# Replacements in a nanobody directed at a hemerythrin-like domain-containing protein

The starting design was a 126-residue nanobody seated against a mostly helical surface of its target, a hemerythrin-like domain-containing protein. All structures and binding effects described here were computed, not measured.

Target sequence: MTPELLGFQITHRAMRGDVRRLADLATELVEGRQSADPARATAIAGFVTALCKGIHHHHTMEDQVLWPVIERAAGAEVDLRDLSDDHSELDPLLAEINGQAAAFATSRDASTLVAPLTRLADMLDEHIEEEERLLFPIIRKYVSVADWKRVEDAVRKGGDVRVDLPRIEQYARPEELARLRKLAGPVLALLLSLLRGGHRRRQRLIFGPLAAA

Starting design: EVQLVESGGGVVQPGGSLRLSCAASGFTFSDYNMYWYRQAAGIERELIASIIYDGLIAYVDSVKGRFTISRDNSENTMYLQMNSLRAEDTGLYYCAKNVDPYSFDQPENGDEYAVWGQGTLVTVSS

Structure prediction before any mutation:
Amino acid sequence: MTPELLGFQITHRAMRGDVRRLADLATELVEGRQSADPARATAIAGFVTALCKGIHHHHTMEDQVLWPVIERAAGAEVDLRDLSDDHSELDPLLAEINGQAAAFATSRDASTLVAPLTRLADMLDEHIEEEERLLFPIIRKYVSVADWKRVEDAVRKGGDVRVDLPRIEQYARPEELARLRKLAGPVLALLLSLLRGGHRRRQRLIFGPLAAA
Amino acid sequence: EVQLVESGGGVVQPGGSLRLSCAASGFTFSDYNMYWYRQAAGIERELIASIIYDGLIAYVDSVKGRFTISRDNSENTMYLQMNSLRAEDTGLYYCAKNVDPYSFDQPENGDEYAVWGQGTLVTVSS
């Protein structure tokens, strides 16, 4: 038995997708293809802030929980320094975006969000592609199913089920979602059915036409 | 030692009510998802309600509107208020928790994924 990495992979896809869609949204707002009244601007700013917090949480859990597990299991077969350096480089950009989102909530002017959101999207794409390429084979080869489960449970402690579950569903491919449902069973299915509608409404409010899959 | 002890079962007429309790000990109750399952004669245990560590609640359709799950983290106890009981509700009612905190593993997959109580019998007599 090897670790099931599907949830990790979909979480990465969701981070990349949300940031890219926010960069696109900021561009559309600047170019006048969408507009934001005060309520929508507040919602967009709140979503940006929550997303930045989630990205920070994600790489913090990698550094503090996952990396030590990988190093213990794989030893000299892995060198995580470049990936950890990437995490450190993201932090000032996340702080910049948080500041610009707070300003956007009041001004409703997205012009200062376009460049940093685009840069974050590019950095995450490159970082996550490298991370998955280097680490997924190592995790599958050296990390036990039991240790991987403990990593996943630890990460959930800091998460928000109401946000995370429908987000996973949104970004999962049909065959991936089918597999997740087999692994998790009826409890997850019931929770998704409860949360899906609210998630879709918030996505439409924040992203407008860009909410659609 | 981790223990789950159900109580409150009994015999009731159709349309009646019962309140089940699941007293928990030996673990940090507030960190775990908790579940009620029931088992009718000749059938495998079926999930009927869940309450997540953050308080989110889900019910299967057959009990929705009639049953109410709740938890009291200060008393380490989960409850199931069962109203408008029907003959089909007769069975052995179990509480369950995942082995690990914050886990969404499916309890019916096996003993390595969940801890179960002994069950409390509910009989809805016609």

Numbering is sequential along each chain, not by an antibody scheme. Binder Y35, L47, I52, L56 and A58 covered a hydrophobic patch formed by target P186, V187, L190, L191 and L195. In CDR3, F104 lay against target R156, V161 and L191. Salt bridges joined binder D54 to target R162, and binder D100 and D105 to target K149.

## G55Y + L56A

Predicted affinity fell sharply with G55Y + L56A in CDR2. L56 had rested against target R162, L191 and L195, while G55 grazed R162. The candidate could not be placed reliably. Alanine may have left the leucines uncovered, or tyrosine may have strained a turn suited to glycine.

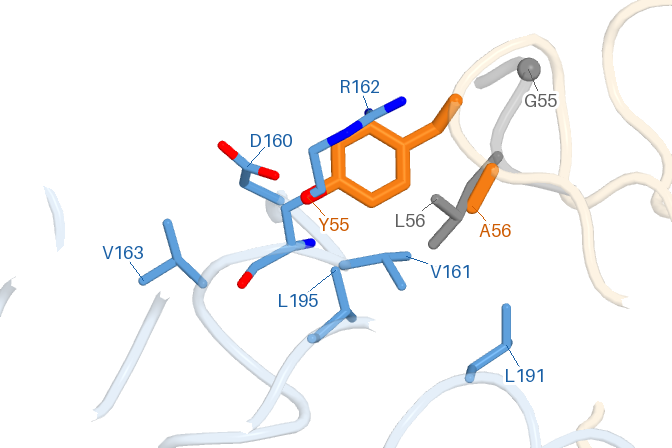
G55Y + L56A overlaid on the earlier pose near target R162, L191 and L195, with old side chains gray, new ones orange and target residues blue. Throughout, dashed lines are the polar contacts of just the one model drawn; a bond that most other predictions lack is treated as absent in the text.

## Y59W + F104E

Y59W + F104E made the modelled interaction much weaker than that of the starting design. Y59 had only brushed target L190, whereas F104 had packed against target R156, V161 and L191. No dependable pose emerged. Burying a carboxylate beside valine and leucine was a plausible cost, although the tryptophan could also have contributed.

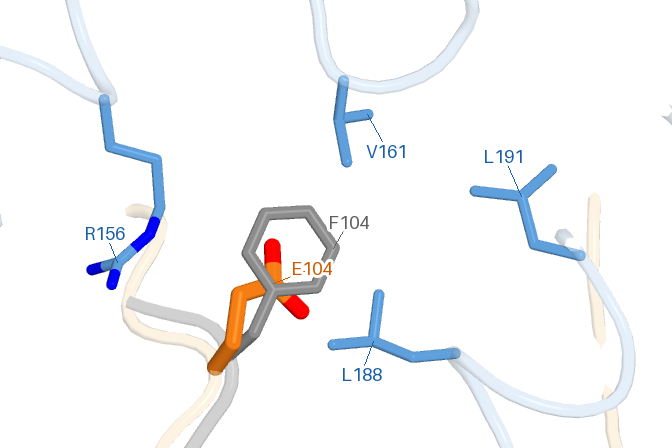
F104E beside target R156, V161 and L191.

## D100W + N109Y

Computed binding held about level with D100W + N109Y in CDR3, and neither replacement was kept. Tryptophan packed against target K149, giving up the salt bridge but removing a negative charge near target D153. Y109 added a hydrogen bond to the backbone of target K182. These gains and losses may have cancelled.

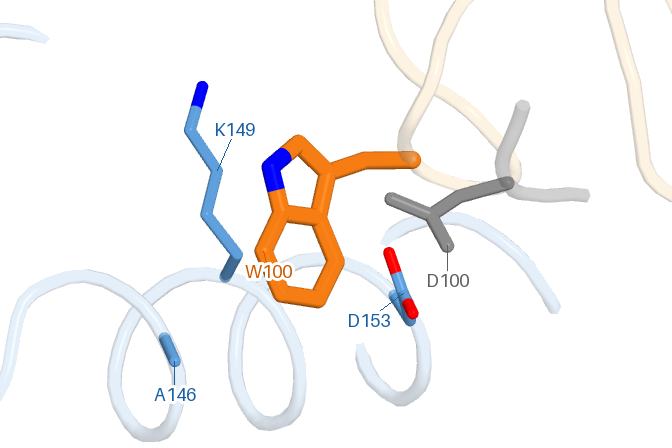
D100W beside target K149 and D153.

## I52L + D105I

The candidate carrying I52L + D105I was less likely to bind, by the model. I52 had contacted target L191, and D105 had paired with target K149. The new pose was too uncertain to show whether altered branching in CDR2 or the lost charge in CDR3 mattered more.

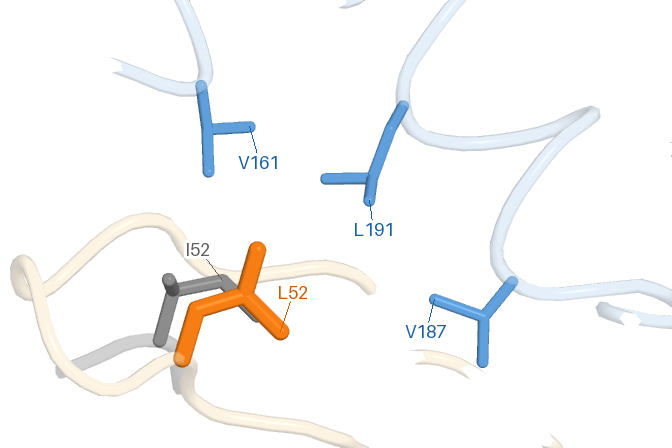
I52L beside target V161, V187 and L191.

## D54N + Y102K

With D54N + Y102K, computed binding went down steeply, and the binder had no well-defined position. Asparagine removed the charge that had paired with target R162. Lysine replaced a ring lying on target K157 and may have been repelled by that basic stretch of helix.

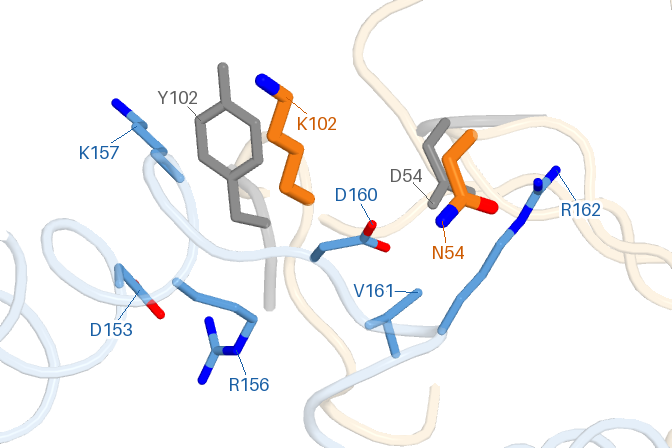
D54N + Y102K near target R156, K157, D160 and R162.

## V99T + F104P

V99T + F104P lowered predicted affinity, so the starting design remained the best design so far. V99 had made no lasting target contact, unlike F104. Proline may have cost the aromatic packing on target V161 and L191 or bent CDR3, but no trustworthy pose was available to check this.

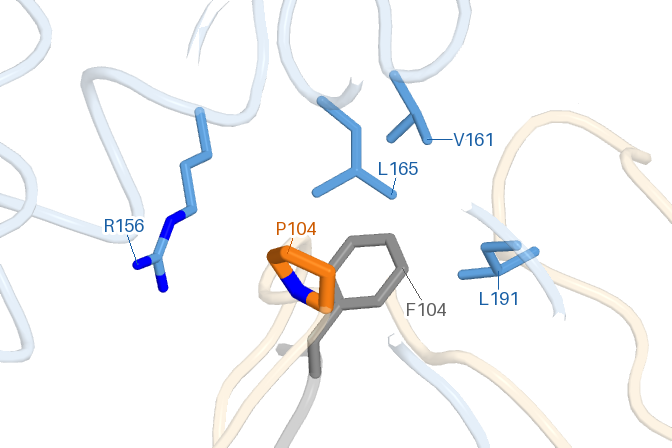
F104P beside target R156, V161 and L191.

## D105V + P107G

Predicted affinity rose sharply with D105V + P107G, and this candidate became the best design so far. The salt bridge from position 105 to target K149 disappeared, and the new residues only skimmed the target around L183.

Other contacts shifted. Binder Q106 left target G185 and P186 and formed a backbone-to-backbone hydrogen bond with target L183, while framework L47 gained packing on target L190. CDR3 may have settled into a better fit, helped by glycine's flexibility or the removal of a charge, but neither replacement could be credited alone.

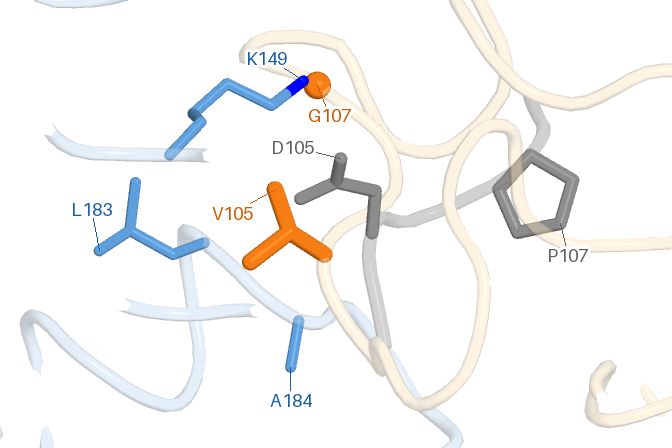
D105V + P107G near target K149, L183 and A184.

## F104Y + E108P

Against the new best design, F104Y + E108P left the modelled interaction about as strong and was not retained. Tyrosine kept the packing on target V161 and L191, though not V187, suggesting that either ring could serve here. P108 lightly touched target K182. Binder Q106 gained a backbone hydrogen bond with target A184, while binder L56 lost contact with target L191.

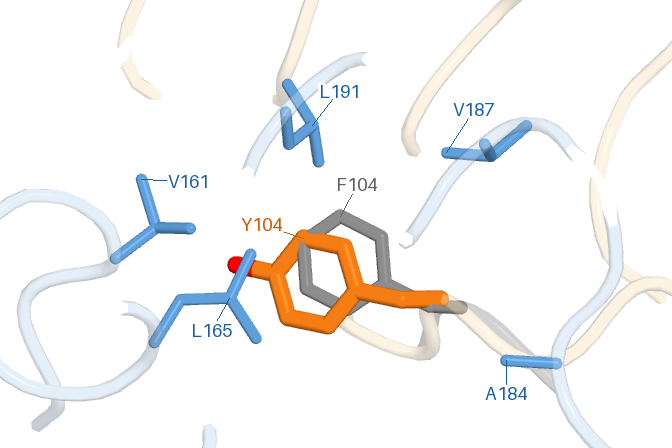
F104Y beside target V161, V187 and L191.

## Y59V + V105H

Y59V + V105H scarcely moved predicted affinity and was set aside. Both positions stayed peripheral, 59 beside target L190 and 105 beside target L183 and A184, which probably explained their tolerance of these side chains. Binder V60 gained packing on L190 without evident benefit.

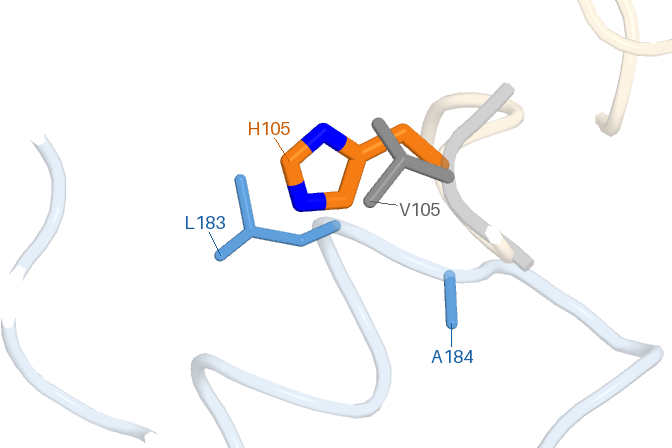
V105H beside target L183 and A184.

## A58V + F104Y

A58V + F104Y made the nanobody far less likely to bind, by the model, and left its placement unresolved. A58 had sat against target L190. Because F104Y had been tolerated alongside E108P, the likelier cause was valine, whose branched side chain may have crowded that contact.

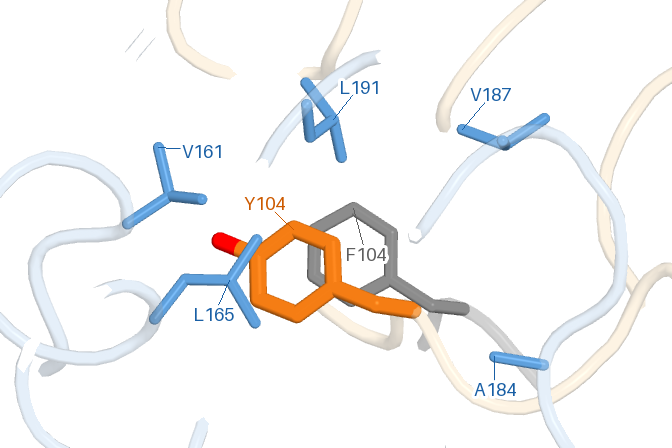
F104Y near target V161, A184, V187 and L191.

## D100G + Y102L

The modelled interaction got much weaker with D100G + Y102L. D100 had paired with target K149, and Y102 had lain along target R156 and K157, with a backbone hydrogen bond to R156. No reliable pose remained. Glycine may have loosened the loop, and leucine may have matched the long basic side chains less well than a flat ring.

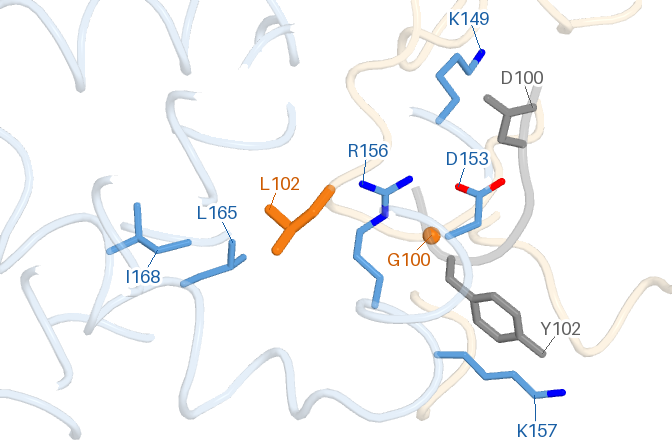
D100G + Y102L overlaid on the earlier pose near target K149, D153, R156 and K157.

## I52Y + Y59W

I52Y + Y59W sent computed binding far down. Both replacements enlarged CDR2 side chains, one packed on target L191 and the other at the edge of target L190. Crowding was a reasonable inference, although the complex was too uncertain to locate any clash.

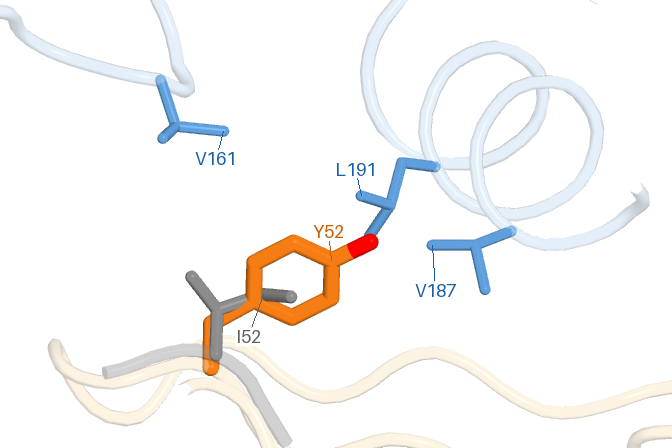
I52Y overlaid on the earlier pose near target V161, V187 and L191.

## Y53M + L56E

A large fall in predicted affinity followed Y53M + L56E, with no convincing pose. Y53 had covered target V161, and L56 had reached across target R162, L191, L194 and L195. Glutamate was probably ill suited to that leucine cluster despite the nearby arginine, and losing the ring at 53 may have added to the cost.

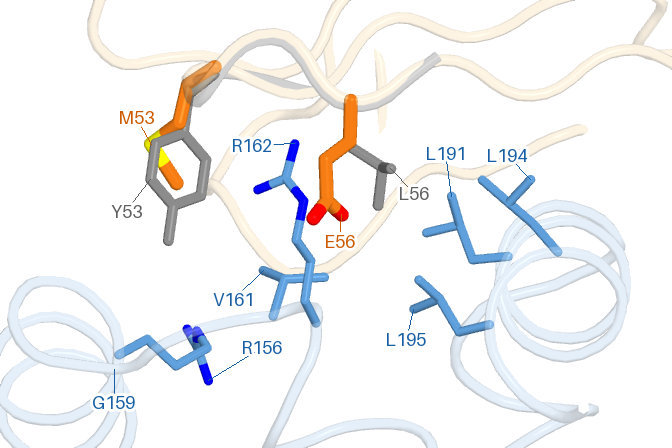
Y53M + L56E overlaid on the earlier pose near target V161, R162, L191, L194 and L195.

## D54R + D100Q

With D54R + D100Q, computed binding was essentially unchanged, and the pair was not kept. R54 hydrogen-bonded to the backbone of target K157, and Q100 rested on target K149. Each aspartate had made a salt bridge while also lying near a target acid, D160 or D153, so its net contribution may have been small.

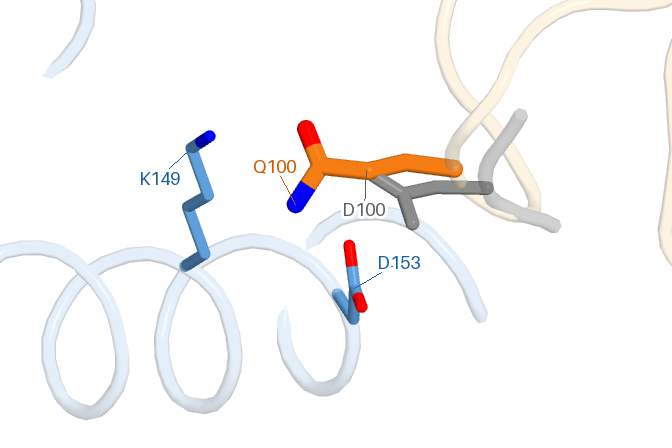
D100Q beside target K149 and D153.

## G55V + D100Y

G55V + D100Y greatly weakened the modelled interaction, and the new contacts could not be established. Position 100 had already given up its salt bridge to target K149 for bulky tryptophan without a net penalty, which pointed toward G55V. Since G55 hardly met target R162, its value probably lay in its small size or backbone freedom.

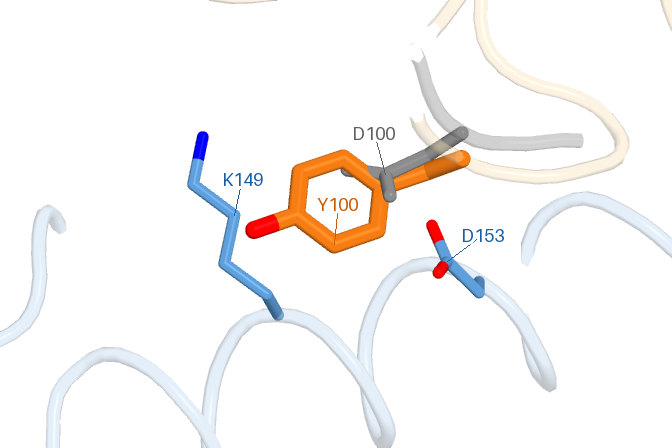
D100Y beside target K149 and D153.

## L56Y + Y59S

The candidate with L56Y + Y59S was about as likely to bind, by the model, as the best design so far, which stayed in place. Tyrosine still covered target R162, L191 and L195, exchanging L194 for V161, while S59 remained marginal. Binder D54 traded its salt bridge for packing and a hydrogen bond to the backbone of target V161, and binder Y53 reached target K157. Position 56 thus appeared to accept another large, mostly nonpolar side chain.

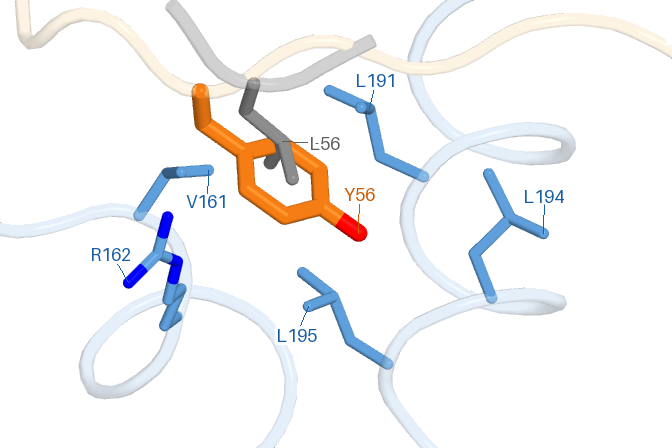
L56Y beside target V161, R162, L191, L194 and L195.

## D100Y + E108P

Computed binding went up with D100Y + E108P, and both replacements were kept. Y100 packed on target K149 in place of the salt bridge, with no negative charge to oppose target D153. P108 made no persistent contact but may have stiffened CDR3. The contacts did not fully explain the gain, since tryptophan and glutamine at 100 had also packed on K149 in candidates that held level.

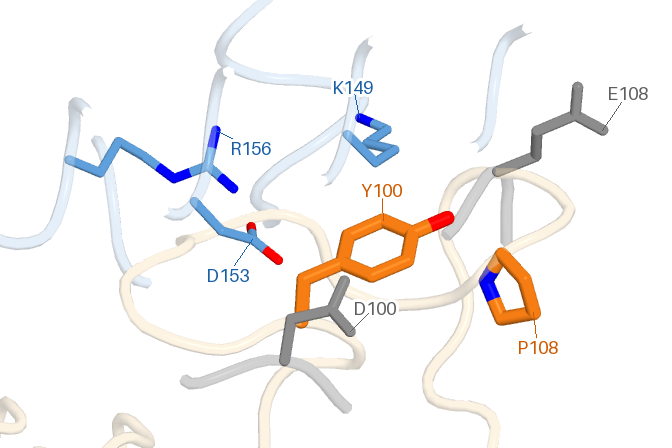
D100Y + E108P with target K149, D153 and R156.

## D100Y + D105V + P107G + E108P

The best design overall carried these four CDR3 replacements. Its predicted affinity was far above that of the starting design, and its interface was modelled with confidence.

Final design: EVQLVESGGGVVQPGGSLRLSCAASGFTFSDYNMYWYRQAAGIERELIASIIYDGLIAYVDSVKGRFTISRDNSENTMYLQMNSLRAEDTGLYYCAKNVYPYSFVQGPNGDEYAVWGQGTLVTVSS

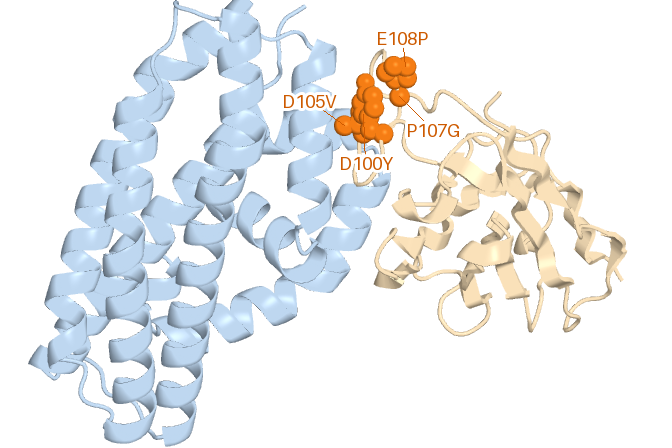
The final complex, with the target pale blue, the binder pale orange and side chains that differ from the start as orange spheres.

## What the predictions favored

The predictions favored nonpolar cover for the target helix from P186 to L195, supplied by binder Y35, Y37, L47, I52, L56 and A58. Although paired replacements limited attribution, the results pointed to isoleucine at 52, glycine at 55, leucine or tyrosine at 56 and a small residue at 58.

Aromatic rings suited the adjoining surface, with binder Y53 on target V161, Y100 on target K149, Y102 on target R156 and K157, and phenylalanine or tyrosine at 104 against target V161 and L191. The preferred CDR3 combined V105, G107 and P108 with hydrogen bonds from Q106 to the target backbone at K182 and L183. The original salt bridges appeared replaceable.

The predictions argued against acids at binder positions 56 and 104, alanine at 56, added bulk at 52, 55 or 58, and loss of the rings at 102 and 104.